Student: The target is a MoaD/ThiS family protein from a Spirochaetota bacterium: MLITVHLFGSLQRFSQPDTPGIRKMDVPKGSRVEDLIKMLKTKDREVVASAINSKTCPFDKELQDGDDVFLITALGGG
The starting antibody Fv, with each chain numbered sequentially, is: VH: EVQLQESGAELMKPGASVKISCKATGYDITDYDMEWIKQRPGHSLEWIGEIDPEDGDTYYNEKVKGKVTFTADASSNTAYMQLSSLTSEDSAVYYCARRSVGHFYWGQGTTLTVSS VL: DIELTQSPATLSVTPGDSVSLSCRASQSVSYNLHWYQQKSHESPRLLIKYISSRESGIPSRFSGSGSGTDFTLSINSVETEDFGVYFCQQANGTPVTFGGGTKLDIK

A model of the two together, with the target as the first chain:
Amino acid sequence: MLITVHLFGSLQRFSQPDTPGIRKMDVPKGSRVEDLIKMLKTKDREVVASAINSKTCPFDKELQDGDDVFLITALGGG
Amino acid sequence: EVQLQESGAELMKPGASVKISCKATGYDITDYDMEWIKQRPGHSLEWIGEIDPEDGDTYYNEKVKGKVTFTADASSNTAYMQLSSLTSEDSAVYYCARRSVGHFYWGQGTTLTVSS
Amino acid sequence: DIELTQSPATLSVTPGDSVSLSCRASQSVSYNLHWYQQKSHESPRLLIKYISSRESGIPSRFSGSGSGTDFTLSINSVETEDFGVYFCQQANGTPVTFGGGTKLDIK
């Protein structure tokens, strides 16, 4: 299933080359927000919150095809 | 089955150094950050810091700067914490833990006793 | 640092009692609040993650609730194997911090 990940702060290093702050990911059905975070190879301290379709959510929230996922970082690297 | 096996209990003299190991089985340590936590009786648990075993990147709690050094060896699937210039304040149980984004899965702990 | 304050410090109960343990954060931790059980001479065991999500293998008598800064671990019908220390943990901010713990004693 296809997920659009919106990346802020230091996480923008994972952006697609042509679209700053955005990464489209194809992930297995049943994947959760925490699975996206691990697939990106972030440092766990970098991601402090997440949202799906403008609603904050826990990292164990199950994804749905076409979701817009927002990964929020702590300012200052941590 | 994911497990973290820490090295055995240590009895040390003041001023010495000690290196505590944390061997992971059931997963590749390069896939998750490794955390270190100090537990003293009568004190809150203290997060010491973390290492990313993939690239060796470390982050230390400011309260322990200069006291600890983290390393990791991907080929042996083992993380290490070295404590230097030991004092009685360093007597505690030290845990390694695998971090899964926000929460931890803990090793069995290593008891360190520093006795003058 | 984000301070986590747990209450009560100690709670003595009879098996079959239902109890609630409190964890209050000095600022919002979003969903990044977790609960652990630590029995005597053992390492911490994850019970509840992300406020209310029970870890696999944890009995249904354990539940978590709360939001923002106020969080609760509930144990419905305490069993003798439940005695030990319970503590909360946040990872919304760095450093990661822990509550001081609640000791659950069996009468």

Tutor: All structures and binding outcomes here are computed, not measured.

Student: Would VH R99Q and V101G with VL Y50H and N92Q be a step backward?

Tutor: Yes, predicted binding worsens sharply, with no reliable pose. In the starting template, VH V101 in CDR-H3 rests against target E34, I37 and F59, while VL Y50 in CDR-L2 covers P58 through D60. Shrinking both plausibly removes nonpolar contact.

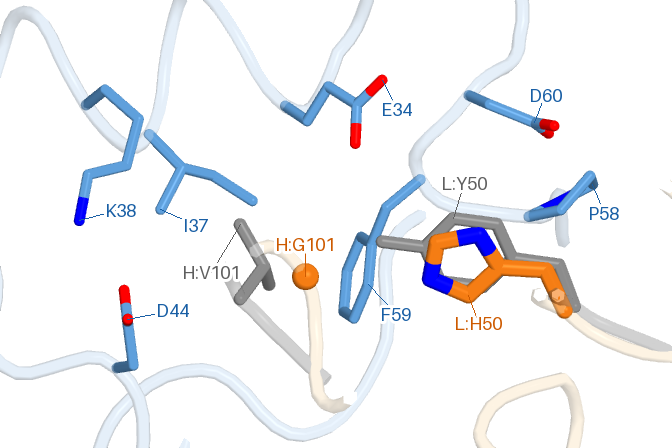
VL Y50H and VH V101G overlaid on the template pose near target I37 and F59, with old side chains gray, new ones orange and target residues blue. In every panel, a dashed line is a polar contact in that particular model; the text goes by what most predictions agree on, which may be fewer bonds.

Student: Do VH S100T and VL Y31E gain affinity?

Tutor: No, predicted affinity falls steeply. VL Y31 in CDR-L1 lies against target T56, C57 and P58, an uncharged patch that probably suits a ring better than a carboxylate.

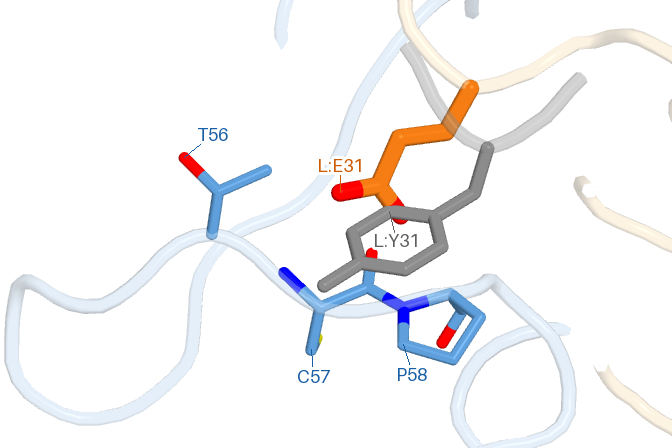
VL Y31E beside target T56, C57 and P58.

Student: With VH S100G and V101P plus VL S53E and T94D, should we expect improvement?

Tutor: No, expect a large decline. Glycine and proline may reshape CDR-H3, and VL S53E puts an acid where serine hydrogen-bonds to target D60, inviting repulsion.

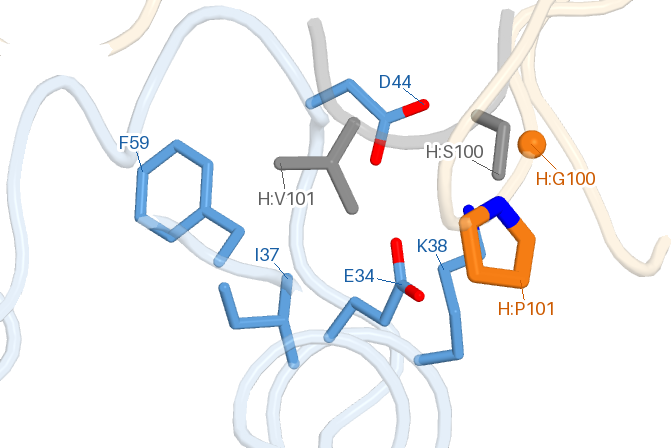
VH V101P and S100G overlaid on the template pose near target E34, I37 and F59.

Student: Are VH I29L and V101L with VL S30L and N92L an upgrade?

Tutor: Yes, a predicted upgrade, and our new template. VH L101 keeps valine's contacts, and VL L92 in CDR-L3 settles against target V48, which asparagine only grazed. VH L29 makes no lasting contact, and VL L30 just brushes A49. Better hydrophobic fit may outweigh lost VH contacts with K38, K43 and D44, but no single mutation can be credited.

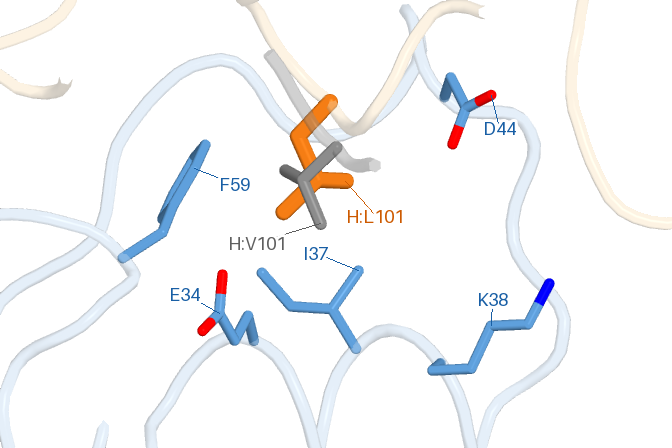
VH V101L among target E34, I37 and F59.

Student: Will VH Y59Q and VL Y31A let the binder engage more strongly?

Tutor: No, less strongly, the model says. VH Q59 in CDR-H2 hardly reaches target R45, which tyrosine leaned on. VL A31 loses P58 and only skims T56 and C57. New contacts with D44, V48 and A49 apparently cannot replace the two rings.

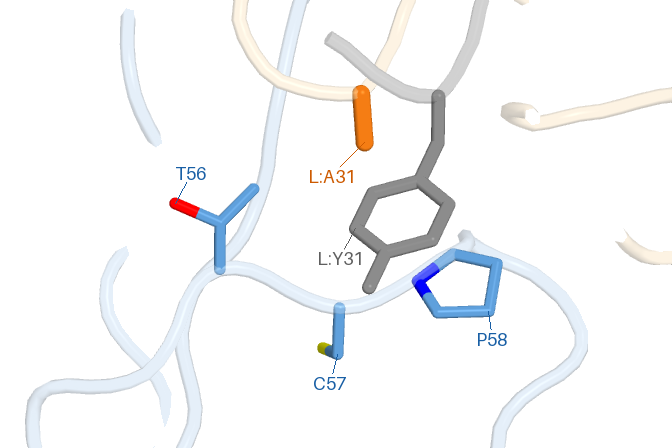
VL Y31A facing target T56, C57 and P58.

Student: Would VH Y59L and L101D hurt binding?

Tutor: Yes, they are predicted to hurt badly. Aspartate brings charge against hydrophobic target I37 and F59, near acidic E34, probably a costly place to shed water.

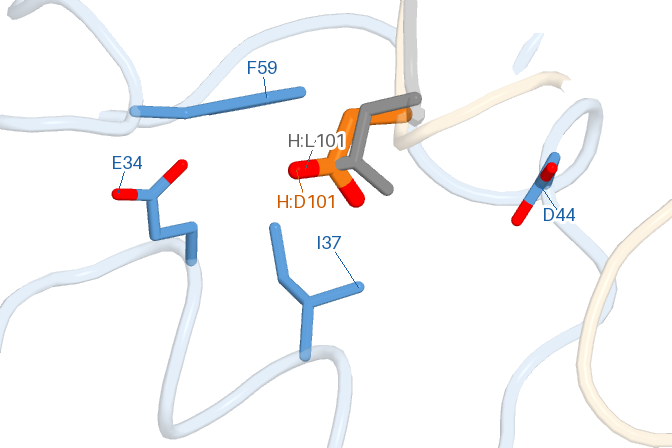
VH L101D near target E34, I37 and F59.

Student: Would VH D52G and VL L92D be a step backward?

Tutor: Yes, a big one in the prediction. VH D52 in CDR-H2 gives up its salt bridge to target K43, and a charge replaces the leucine against V48. Either could explain it.

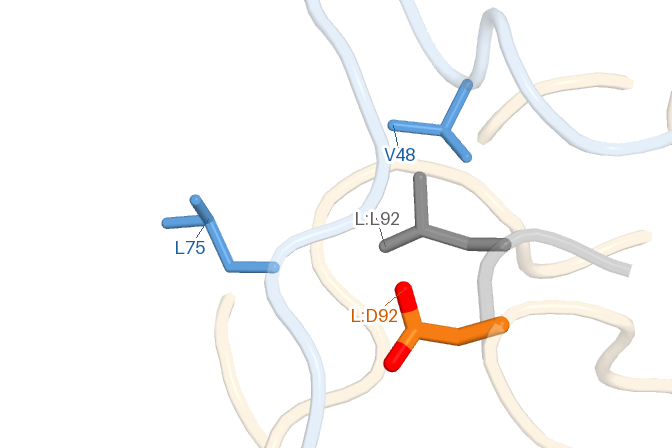
VL L92D near target V48 and L75.

Student: Do VH L101R and VL Y50K raise affinity?

Tutor: No, they greatly reduce computed affinity. Nearby target E34 and D60 might seem to welcome positive charge, but both original residues touch F59, which likely prefers nonpolar company.

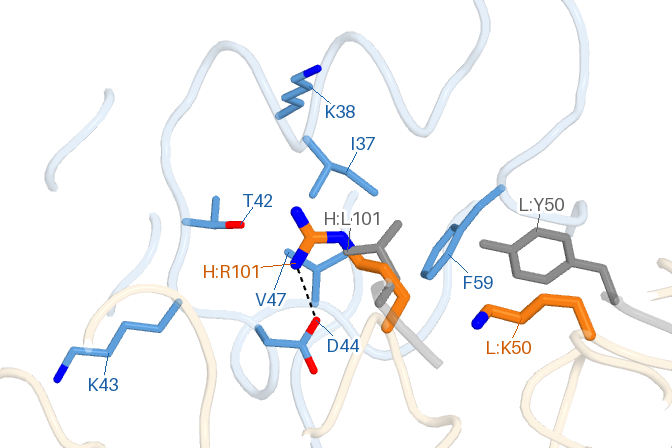
VH L101R and VL Y50K with target I37, D44 and F59.

Student: Should VH D52N and Y59F with VL L30G and Y31P improve things?

Tutor: No, expect a steep decline. VH N52 cannot form the salt bridge to target K43, while VL P31 removes the aromatic ring and, with neighboring glycine, may distort CDR-L1.

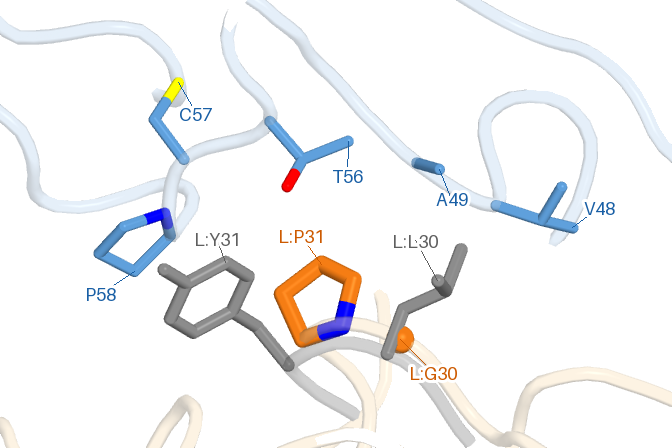
VL Y31P and L30G near target A49, T56 and P58.

Student: Are VL Y31K and L92N an upgrade?

Tutor: No, a major predicted downgrade. Asparagine returns to a position where it scarcely reached target V48, and lysine offers P58 no flat face.

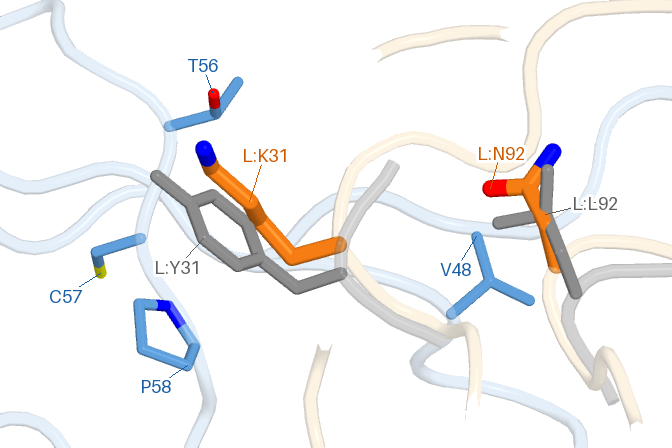
VL Y31K and L92N near target V48 and P58.

Student: Will VH L101H and VL Y31R strengthen engagement?

Tutor: No, modelled engagement is far weaker, with no dependable pose. Both make side chains more polar where they meet largely nonpolar target surface, at I37 and F59 and around P58.

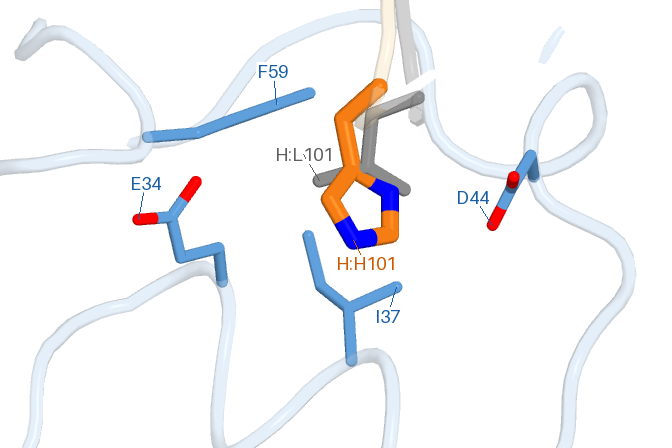
VH L101H beside target E34, I37 and F59.

Student: Would VH R99K and VL N32Q hurt binding?

Tutor: No, they should help, according to the prediction, and this becomes the template. VL Q32 in CDR-L1 rests on target V48 and hydrogen-bonds to its backbone, where the shorter asparagine made only faint contact. VH K99 eases away from D44 and R45. Glutamine's reach is a plausible cause, though untested alone.

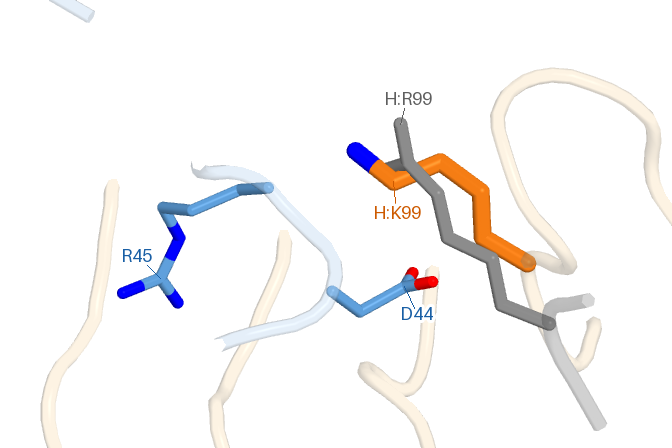
VH R99K beside target D44 and R45.

Student: Would VH D33T, D52H and L101N with VL Y50I be a step backward?

Tutor: Yes, predicted binding worsens greatly. VH D33 in CDR-H1 sits awkwardly near target D44, but also pairs with R45. This variant removes that salt bridge and one to K43, while altering both residues against F59.

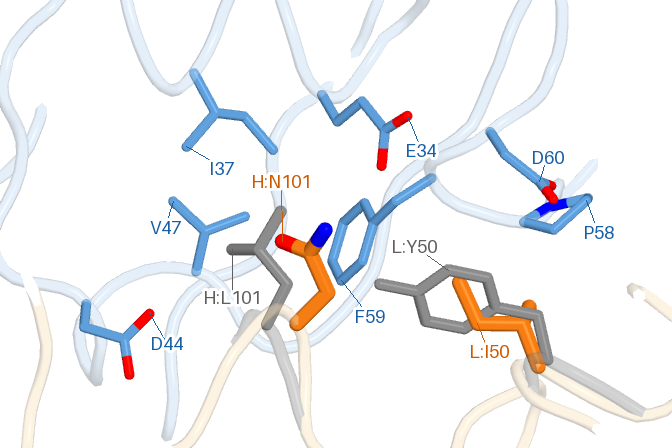
VH L101N and VL Y50I overlaid on the template pose near target I37, P58 and F59.

Student: Do VL Y31R and S53Q gain affinity?

Tutor: No, computed affinity drops sharply. The ring against target P58 goes again, and glutamine may be too long to preserve serine's hydrogen bond with D60.

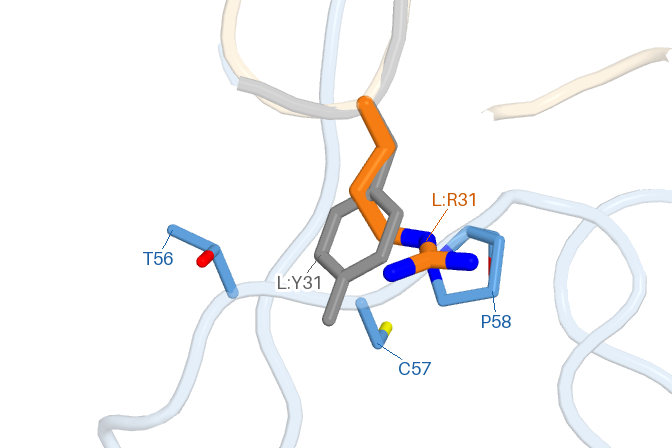
VL Y31R overlaid on the template pose beside target T56, C57 and P58.

Student: If we introduce VH D55V, Y59L, K99L and S100K, should we expect improvement?

Tutor: No, expect no meaningful change, so the template stays. VH V55 loses a salt bridge to target K43. L59 touches G78, as tyrosine does in this template, and positions 99 and 100 remain marginal contacts. These sites seem tolerant, although effects could cancel.

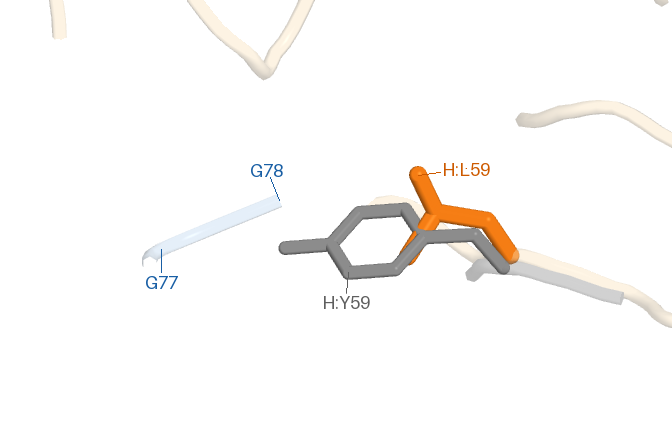
VH Y59L beside target G77 and G78.

Student: Are VH S100M and VL Y31K an upgrade?

Tutor: No, a severe downgrade in the model. VH S100 only grazes target D44 and has already tolerated lysine, so suspicion falls on losing the VL Y31 ring.

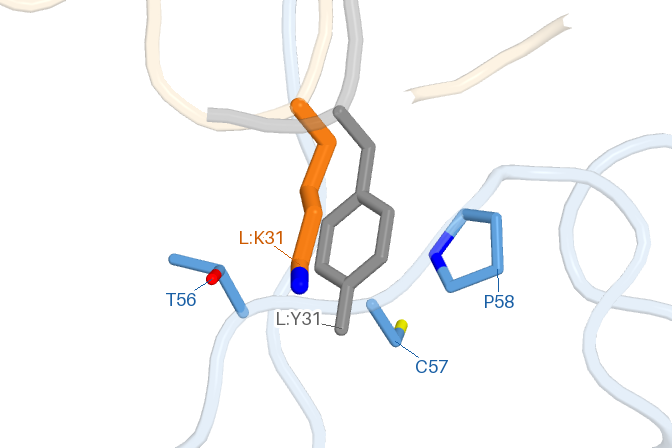
VL Y31K facing target T56, C57 and P58.

Student: Will VH K99A with VL Y31F, Q32N and L92N tighten binding?

Tutor: No, predicted binding is much looser. Phenylalanine keeps the ring, but both VL residues holding target V48 revert to asparagine. That may be the cause, so we cannot say whether tyrosine's hydroxyl matters.

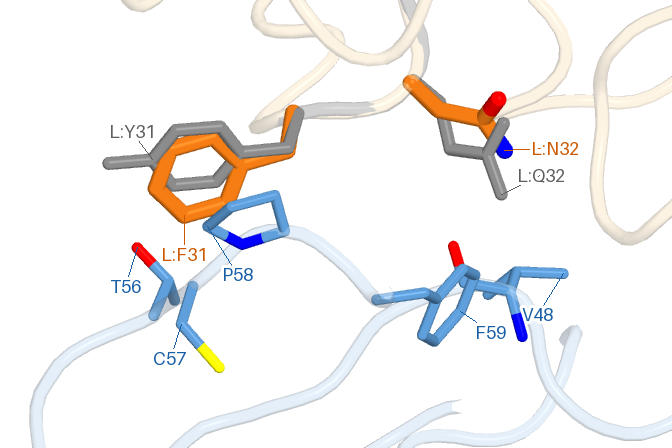
VL Y31F and Q32N overlaid on the template pose near target V48 and P58.

Student: Would VH S100W and VL P95V hurt binding?

Tutor: No, they are predicted to help, and both are kept. Where serine hardly met the target, VH W100 lies against E34 and K38 and hydrogen-bonds to E34. VH Y32 gains a hydrogen bond to K38, though VH D33 and D57 lose salt bridges to R45. VL position 95 makes no lasting contact before or after, so tryptophan is the likelier contributor, without being isolated.

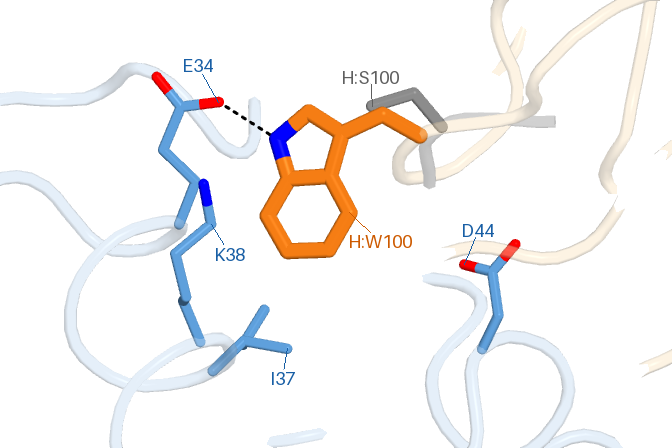
VH S100W beside target E34 and K38.

Student: Which design is best overall?

Tutor: This last variant, predicted to bind far better than the start: VH: EVQLQESGAELMKPGASVKISCKATGYDLTDYDMEWIKQRPGHSLEWIGEIDPEDGDTYYNEKVKGKVTFTADASSNTAYMQLSSLTSEDSAVYYCARKWLGHFYWGQGTTLTVSS VL: DIELTQSPATLSVTPGDSVSLSCRASQSVLYQLHWYQQKSHESPRLLIKYISSRESGIPSRFSGSGSGTDFTLSINSVETEDFGVYFCQQALGTVVTFGGGTKLDIK

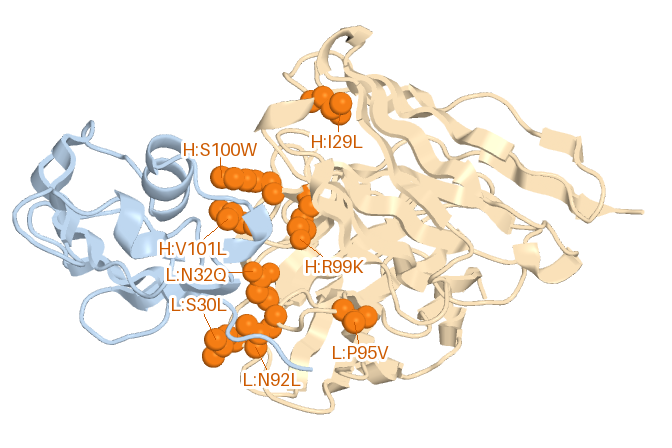
The final complex, with target pale blue, binder pale orange and side chains that differ from the start as orange spheres.

Student: What does this target want from a binder?

Tutor: The predictions favor a nonpolar core: leucine at VH 101 against target I37 and F59, and tyrosines at VL 31 and 50 along T56 through D60. They favor VL L92 and Q32 at V48, and the large VH W100 across E34 and K38. Around these, VH D52, D55 and D57 pair with K43, VH E50 with R45, and VL S53 hydrogen-bonds to D60. VH 55, 59 and 99 look more negotiable.

They disfavor charged or polar residues, glycine or proline at VH 101, replacing either core tyrosine, and giving up the V48 contacts or VH D52. Since every variant combines mutations, these position-by-position preferences remain inferences.